# Fitting a minibinder to a nuclease-domain surface

The surface we are looking at belongs to a PD(D/E)XK endonuclease domain-containing protein. It is a patch of strands bearing hydrophobic side chains, bordered by loops with a tryptophan and some acidic residues, and a 77-residue helical minibinder covered it. Every structure and binding outcome you will meet came from computer prediction, with nothing measured.

Here is the target: MQLKLVDYSELNSRQKENYNFQKVSAVLADYGFVTLRLTDDWQGADFIAQHIDGERFLKVQLKGRLTFCKKYVGKDLYIAFYETGEWYLLPHDEVLAMVIESSTMADSKSWAEVGEYSFSRLSKNMKILLQPYRIYPNSEAATANNAIEPTLVPRAAHG

And here is the starting binder: QLPPLSSGASRYQYLEAFRILARLAESGEMTADEAERIFEQRLAELAEAARRSGGGDDDSAFDADEDLAFFRRLRRR

Co-folded model of the target and the binder:
């Protein structure tokens, strides 16, 4: 049997969305969550993650990069995104407050006029700030006492 | 009545959707109307996906009408 890794950059937008949902769902499974993808915008969520204990759940927005939106404020939403080999899962409002205090996003046209701000990449300081919100697949967590230093997972496709 | 689900993956997705939505509706985190609507949409997607994959005849199909009745009963609470 010959399987080849896919090159993410060759996926179209819909394929990327499905790919990312499958990937984040697999990571969340290691944390005891099952996921339900929503086609209807219930309380702003792209998907629900419910813990196997049946009590804990998360309303999650799945983004291609760290993104804050004014319309998400007060909705108890989490943002999930992937950056340079790392998955993050963070509470939107709490982290928004931290980032507003440590950046110029509040003064940007996109935030002030559009109500949305995306980070094209995370700076070194931003990665330090967001480090507590990293999530890891079980294989990466097993290589460190502190689950915040994951082993690089093969993701790059070779054409 | 919904067409039968034709694969184990479709059955798993049906059960997980019902369990998640039922729990949220019971706890009050989601209204019964919202849960029923989302469940109906998910069932329609699963049924369409099963049809496109050439789903076979399967007598083990879930009775979605009975499961939808669950959400209607919660509406009175």
């Amino acid at each position: 049997m010959q399987l080849k890794l896919v090159d993410y950059s060759e996926l179209n937008s819909r394929q990327k969305e499905n790919y990312n949902f499958q990937k984040v769902s697999a990571v969340l499974a290691d944390y005891g969550f099952v996921t339900l993808r929503l086609t209807d915008d219930w309380q702003g969520a792209d998907f629900i993650a419910q813990h196997i204990d049946g009590e804990r759940f998360l309303k999650v927005q799945l983004k291609g990069r760290l993104t804050f939106c004014k319309k998400y404020v007060g909705k108890d939403l989490y943002i999930a995104f992937y950056e340079t080999g790392e998955w993050y899962l963070l509470p939107h409002d709490e982290v928004l407050a931290m980032v507003i205090e440590s950046s110029t996003m509040a003064d940007s046209k996109s935030w002030a006029e559009v109500g949305e701000y995306s980070f094209s990449r995370l700076s070194k300081n931003m990665k330090i700030l967001l480090q507590p919100y990293r999530i890891y697949p079980n294989s990466e967590a097993a290589t460190a006492n502190n689950a915040i230093e994951p082993t690089l997972v093969p993701r790059a496709a070779h054409g | 009545q919904l067409p039968p689900l034709s694969s184990g993956a479709s059955r798993y997705q049906y059960l997980e959707a019902f369990r998640i939505l039922a729990r949220l509706a019971e706890s009050g985190e989601m209204t019964a109307d919202e849960a029923e609507r989302i469940f109906e949409q998910r069932l329609a997607e699963l049924a369409e996906a099963a049809r496109r994959s050439g789903g076979g005849d399967d007598d083990s199909a879930f009775d979605a009408d009975e499961d939808l009745a669950f959400f209607r009963r919660l509406r009175r609470r």

The binder's first helix lay over the target's Val34, Leu36, Ile48, Gln50 and Phe57, reaching Gly54 and Glu55. Its second helix faced the target's Thr39, Asp40 and Trp42. A script made each variant from the best design so far, which I will call the incumbent.

## 1. E34D and R42Q

The binder's Glu34 packed against and hydrogen-bonded to the target's Trp42, while its Arg42 only grazed the target's Leu36. In this binder, the pair boosted predicted binding, giving a new incumbent.

Asp34 kept both interactions. Gln42 settled against Leu36 and hydrogen-bonded to the backbone of the target's Arg37, and the binder's Gln41 gained a hydrogen bond to the target's Asp40. Glutamine's amide suits an exposed backbone, though neither substitution was tested alone.

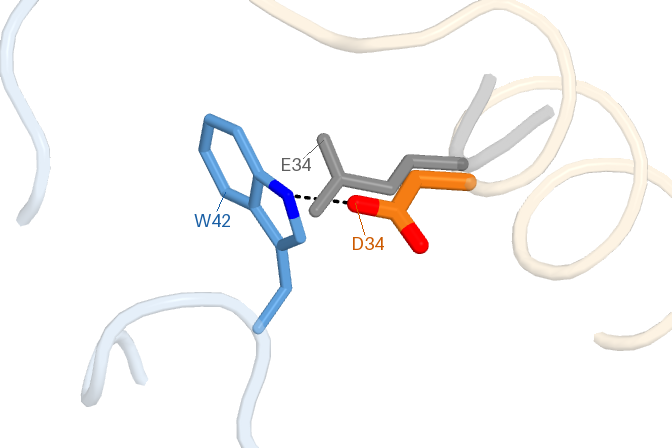
E34D beside the target's Trp42, with the old side chain gray, the new one orange and target residues blue. Dashes in these pictures mark polar contacts in a single prediction; the description keeps to bonds found in a majority of the models.

## 2. P3S, A17F and Q42I

Pro3 had no steady contact, Ala17 brushed the target's Leu36, and Gln42 held its new backbone bond. With these substitutions, the binder likely ranked far below the incumbent.

No reliable placement emerged. Isoleucine cannot make that side-chain hydrogen bond, and phenylalanine may have crowded the interface.

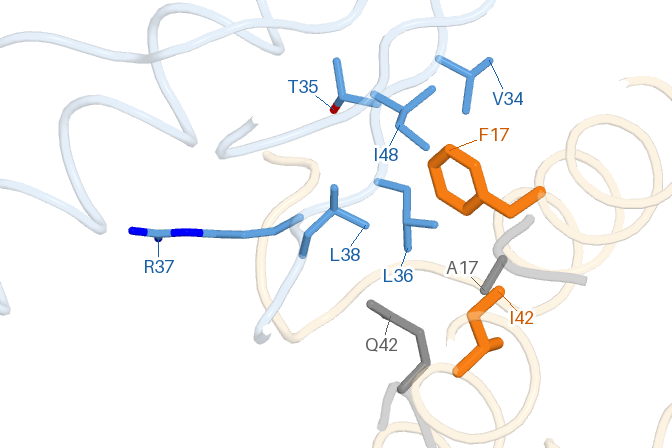
A17F and Q42I near the target's Val34, Leu36 and Arg37.

## 3. E29D and Q41E

Glu29 rested on the target's Phe57, and Gln41 hydrogen-bonded to the target's Thr39 and Asp40. With both included, the binder was expected to track the incumbent closely, and the incumbent stayed.

Asp29 still met Phe57. Glu41 kept the Thr39 bond but put a negative charge near Asp40, apparently at little net cost.

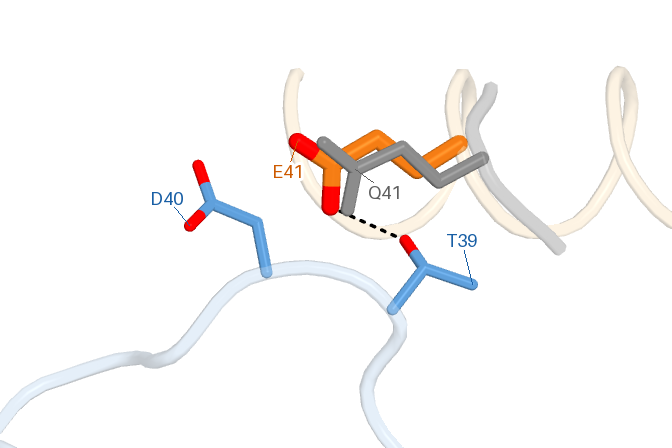
Q41E beside the target's Thr39 and Asp40.

## 4. R23Q, Q42R and E45Y

Arg23 lay against the target's Gln50 and Gly54, bonding to the glycine's backbone. Gln42 engaged the target's Leu36 and Arg37, and Glu45 its Thr39. Modelling this variant suggested poorer binding.

Gln23 hydrogen-bonded only to Gln50, while Arg42 and Tyr45 found no steady partner. Losing both backbone bonds plausibly contributed.

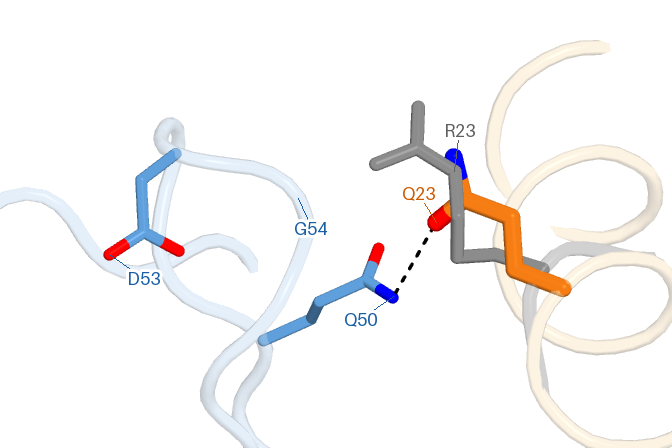
R23Q near the target's Gln50, Asp53 and Gly54.

## 5. R19L and R37S

Arg19 skimmed the target's Val34 and Gln50, and the binder's Arg37 formed a salt bridge with the target's Asp40. Here the substitutions reduced predicted binding.

Leu19 hardly reached Gln50, and Ser37 made no lasting contact. The binder's Arg23 and Gln41 also lost their bonds to the target's Gly54 and Thr39. Short, neutral serine cannot replace a salt bridge, which may explain part of the decline.

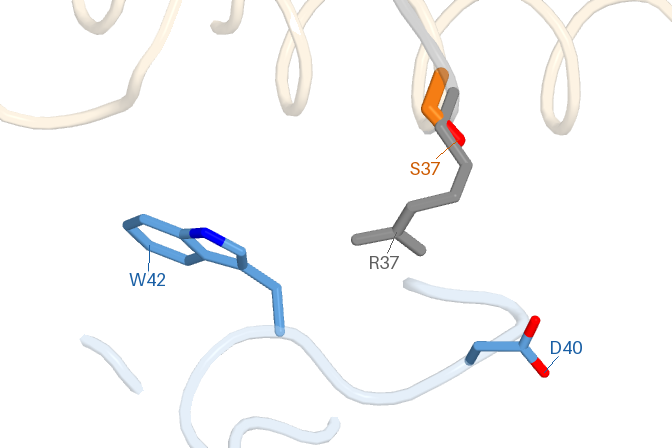
R37S near the target's Asp40 and Trp42.

## 6. Q1M, M30R and I38E

Gln1 had no steady partner. Met30 and Ile38 both packed on the target's Trp42, with Ile38 also meeting the target's Leu38. This variant likely ranked far below the incumbent.

The model could not place it confidently. Two charges probably made poor replacements for the greasy side chains around the tryptophan ring.

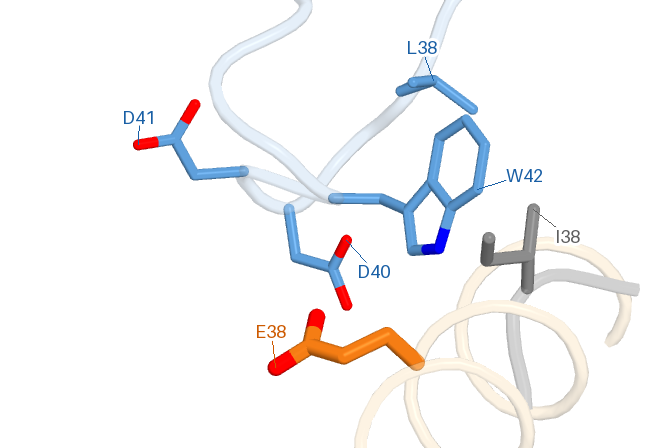
I38E, laid onto the earlier design's pose, near the target's Leu38, Asp40 and Trp42.

## 7. E29N, A32P, L43I and A61E

Of these four binder residues, only Glu29 steadily touched the target, at Phe57. Carrying all four substitutions, the binder was predicted to outbind the incumbent, and replaced it.

Asn29 still packed on Phe57, and the others remained out of contact. The contacts did not explain the gain.

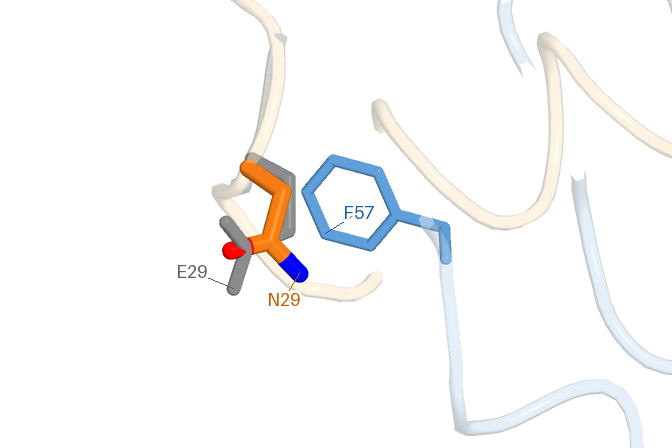
E29N beside the target's Phe57.

## 8. R23F, R37Y and Q42F

Arg23 engaged the target's Gln50, Gly54 and Glu55, the last through a salt bridge. Arg37 paired with the target's Asp40, and Gln42 with its Leu36 and Arg37 backbone. The calculation suggested far poorer binding.

Phe23 packed on Gly54 and Glu55, Tyr37 hydrogen-bonded to Asp40, and Phe42 met Leu36. But both salt bridges, both backbone bonds and the binder's Gln41 hydrogen bonds were gone. Aromatic packing apparently could not repay those losses.

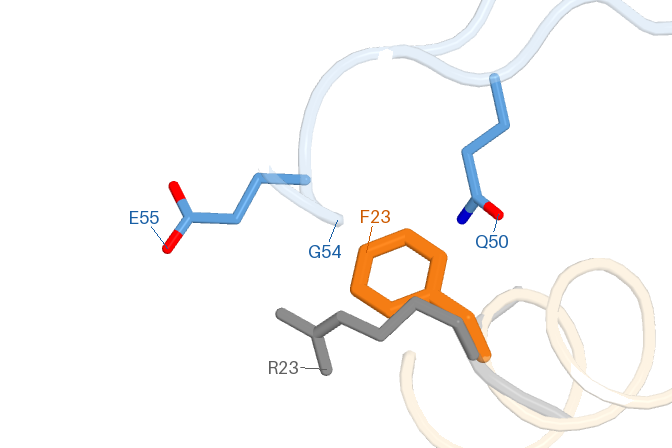
R23F near the target's Gln50, Gly54 and Glu55.

## 9. L21F, D34A, I38L and Q42M

Leu21 and Gln42 shared the target's Leu36, while Asp34 and Ile38 shared its Trp42. Together, the substitutions sharply reduced predicted binding.

There was no dependable pose to inspect. Ala34 and Met42 gave up hydrogen-bonding groups, and the other two changed shape, so several causes were possible.

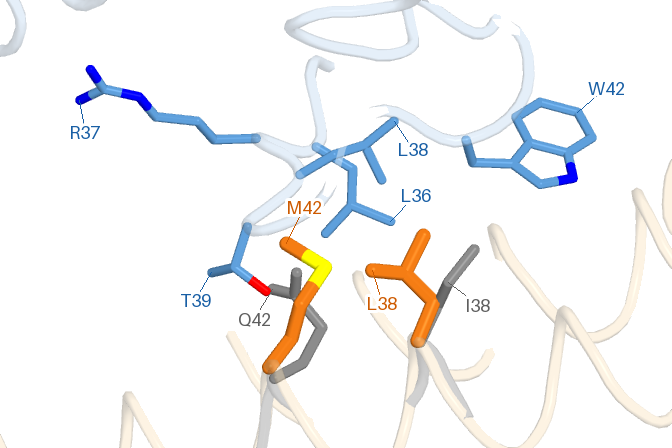
Q42M and I38L, laid onto the earlier design's pose, near the target's Leu36, Arg37 and Trp42.

## 10. E16K and A64V

Glu16 just brushed the target's Val34, and Ala64 had no steady contact. With this pair, the binder likely ranked above the incumbent, and took its place.

Lys16 packed on Val34 and hydrogen-bonded to the backbone of the target's Thr35. The binder's Ile20 and Ile38 let go of the target's Val34 and Leu38, respectively. Closer contact from position 16 may have helped, though Val64 could also have contributed.

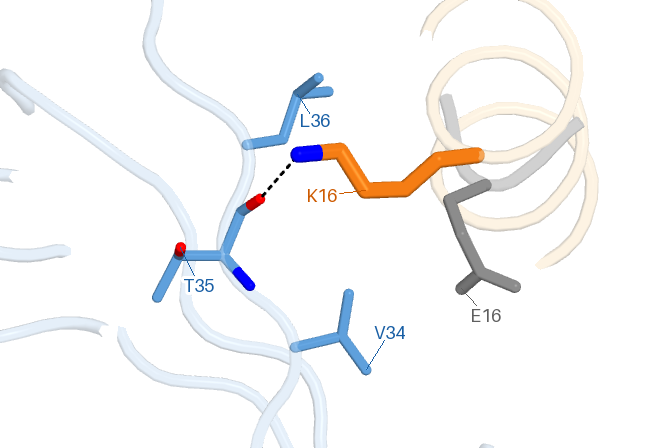
E16K beside the target's Val34, Thr35 and Leu36.

## 11. A17N, I20T, R37M and E45K

Ala17 grazed the target's Leu36, and Ile20 covered both Leu36 and Gln50. Arg37 paired with the target's Asp40, and Glu45 rested on its Thr39. This binder was expected to underperform the incumbent badly.

Asn17 and Thr20 met Leu36, Lys45 kept Thr39, and Ile38 regained the target's Leu38. However, Met37 merely skimmed the target's Trp42, Arg23 lost its polar links, and Gln42 left Leu36. Losing both salt bridges probably outweighed the added packing.

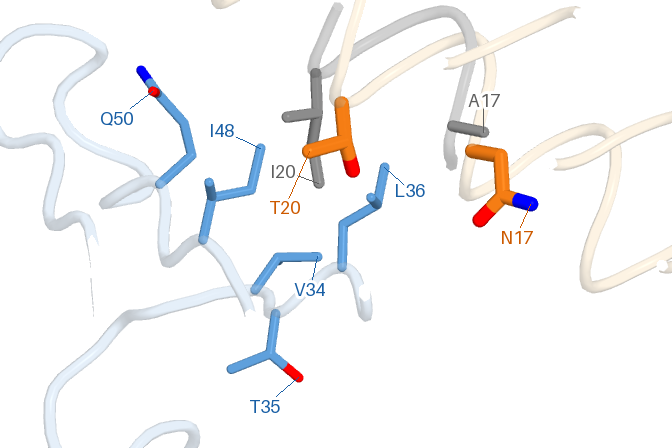
I20T and A17N near the target's Leu36, Ile48 and Gln50.

## 12. I20R and L24M

Ile20 sat on the target's Leu36 and Gln50, and Leu24 on its Ile48 and Phe57. Modelling pointed to much poorer binding.

No convincing complex formed. A bulky, charged arginine over this largely hydrophobic patch was a plausible cause, although it was not tested separately.

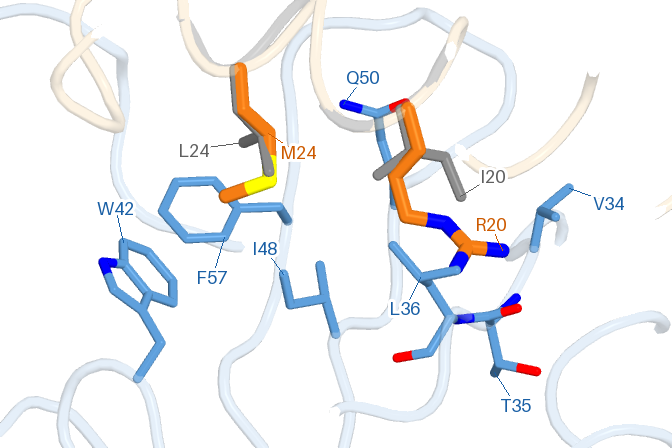
I20R and L24M, laid onto the earlier design's pose, near the target's Leu36, Ile48, Gln50 and Phe57.

## 13. Q41M and Q42I

These glutamines hydrogen-bonded to the target's Thr39, Asp40 and Arg37 backbone, with Gln42 also packing on its Leu36. Replacing them greatly reduced predicted binding.

The binder's position became uncertain. Both amides had gone, suggesting that this stretch of the target favored polar partners.

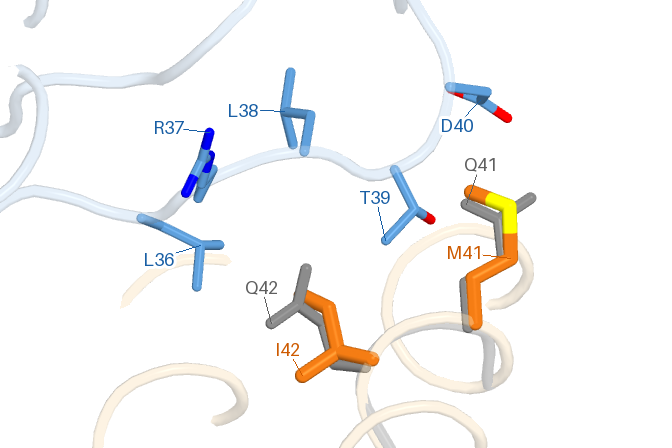
Q42I and Q41M, laid onto the earlier design's pose, near the target's Arg37, Thr39 and Asp40.

## 14. R23V, L24E and D34S

Arg23 held the target's Gly54 and Glu55, Leu24 covered its Ile48 and Phe57, and Asp34 bonded to its Trp42. The variant likely ranked far beneath the incumbent.

It had no trustworthy pose. Valine could not supply arginine's polar links, and glutamate probably suited the hydrophobic patch poorly.

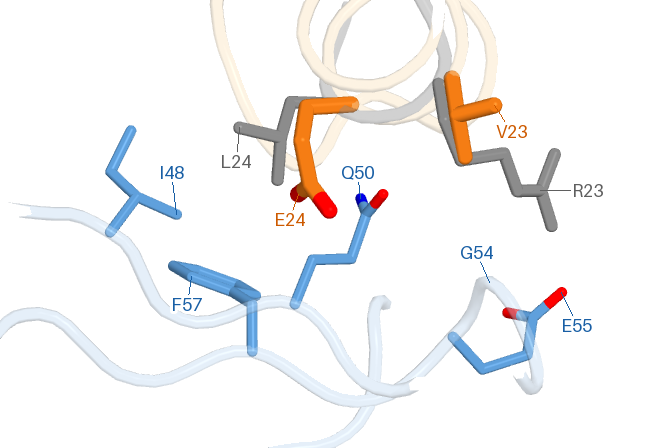
L24E and R23V, laid onto the earlier design's pose, near the target's Ile48, Gly54, Glu55 and Phe57.

## 15. D34P and I38A

Both original residues packed on the target's Trp42, and Asp34 also hydrogen-bonded to it. With these substitutions, the binder was predicted to fall far short of the incumbent.

The model settled on no clear arrangement. Proline would remove the hydrogen bond and might distort the helix, while alanine would cover less of the ring.

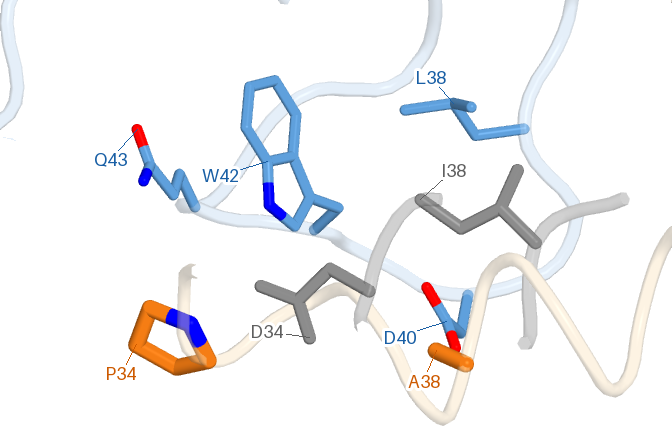
D34P and I38A, laid onto the earlier design's pose, near the target's Leu38, Asp40 and Trp42.

## 16. L21E and L24M

Leu21 rested on the target's Leu36, and Leu24 on its Ile48 and Phe57. The calculation suggested far weaker binding.

Glu21 still met Leu36, and Met24 kept its partners while adding the target's Trp42. The binder's Gln41 lost its bond to the target's Asp40. A charge against leucine may have been costly, but L24M had also appeared in variant 12 and could not be cleared.

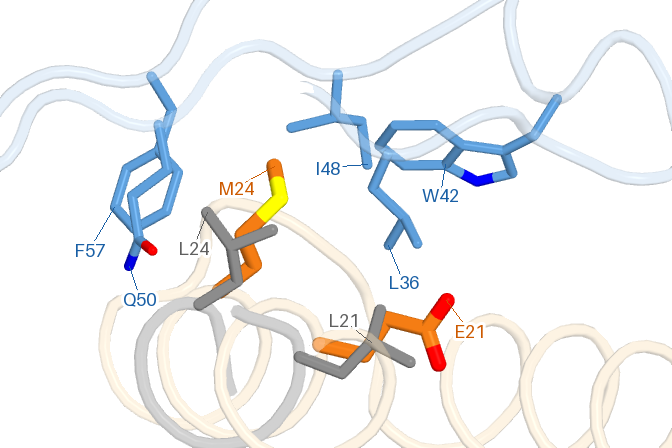
L24M and L21E near the target's Leu36, Trp42, Ile48 and Phe57.

## 17. K16Q and E45T

Lys16 engaged the target's Val34 and Thr35 backbone, and Glu45 packed on its Thr39. These substitutions left predicted binding about the same, so the incumbent stayed.

Gln16 kept Val34 without the backbone bond, Ile20 regained Val34, and Thr45 only brushed Thr39. The lysine's hydrogen bond therefore seemed dispensable here.

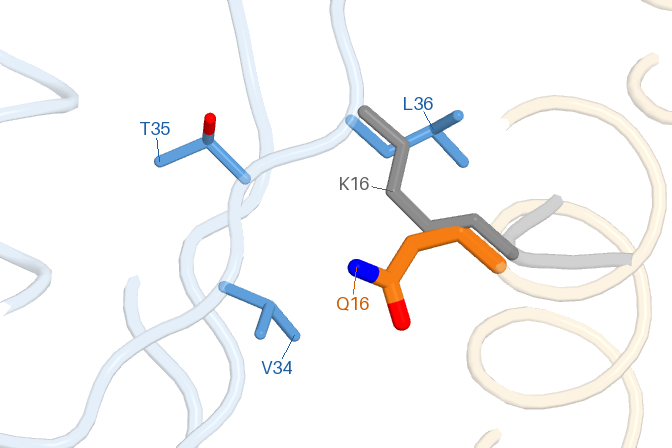
K16Q beside the target's Val34, Thr35 and Leu36.

## 18. E45Q, D58S and R76D

Glu45 lay against the target's Thr39, while Asp58 and Arg76 had no steady partners. With this trio, the binder likely ranked above the incumbent, and succeeded it.

Gln45 kept the same contact, and the other two made none. Removing a negative charge near an acidic loop might have helped, but the contacts offered no explanation.

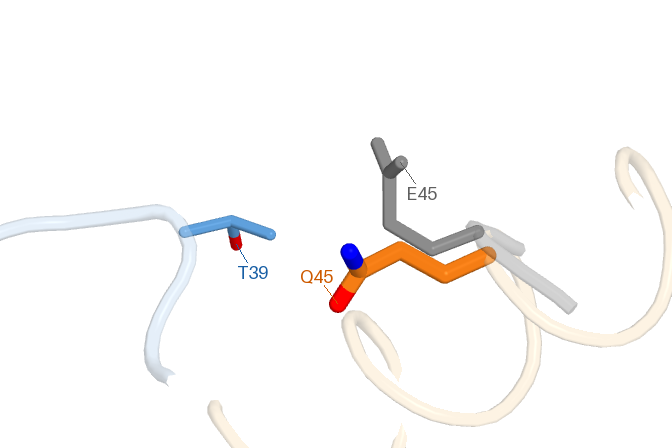
E45Q beside the target's Thr39.

## What the target wants

Variant 18 was the overall best, carrying the substitutions from variants 1, 7 and 10 along with its own. It was predicted to bind far better than the start, with a confidently modelled interface.

Its sequence was: QLPPLSSGASRYQYLKAFRILARLAESGNMTPDDAERIFEQQIAQLAEAARRSGGGDSDSEFDVDEDLAFFRRLRDR

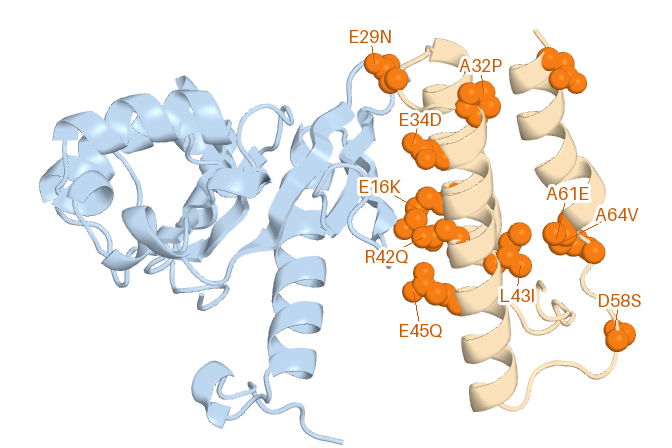
The whole final complex, with the target pale blue, the binder pale orange and side chains that differ from the start as orange spheres.

Substitutions always came in groups, so the lessons about single positions are inferences. The predictions favored a hydrophobic center: the binder's Ile20, Leu21 and Leu24 over the target's Leu36, Ile48 and Phe57, and its Met30 and Ile38 against the target's Trp42.

Around that center, they favored matched polar partners. Binder Arg23 served the target's Gly54 and Glu55, Asp34 its Trp42, and Arg37 its Asp40. Binder Gln41 bonded to the target's Thr39 and Asp40, and Gln42 to its Arg37 backbone. Binder positions 16, 29 and 45 tolerated several polar side chains, and position 41 accepted glutamate.

What the predictions disfavored was putting charge into the hydrophobic center, shrinking the side chains around the tryptophan, or trading the binder's Arg23, Arg37 and Gln42 for side chains that cannot make the same bonds.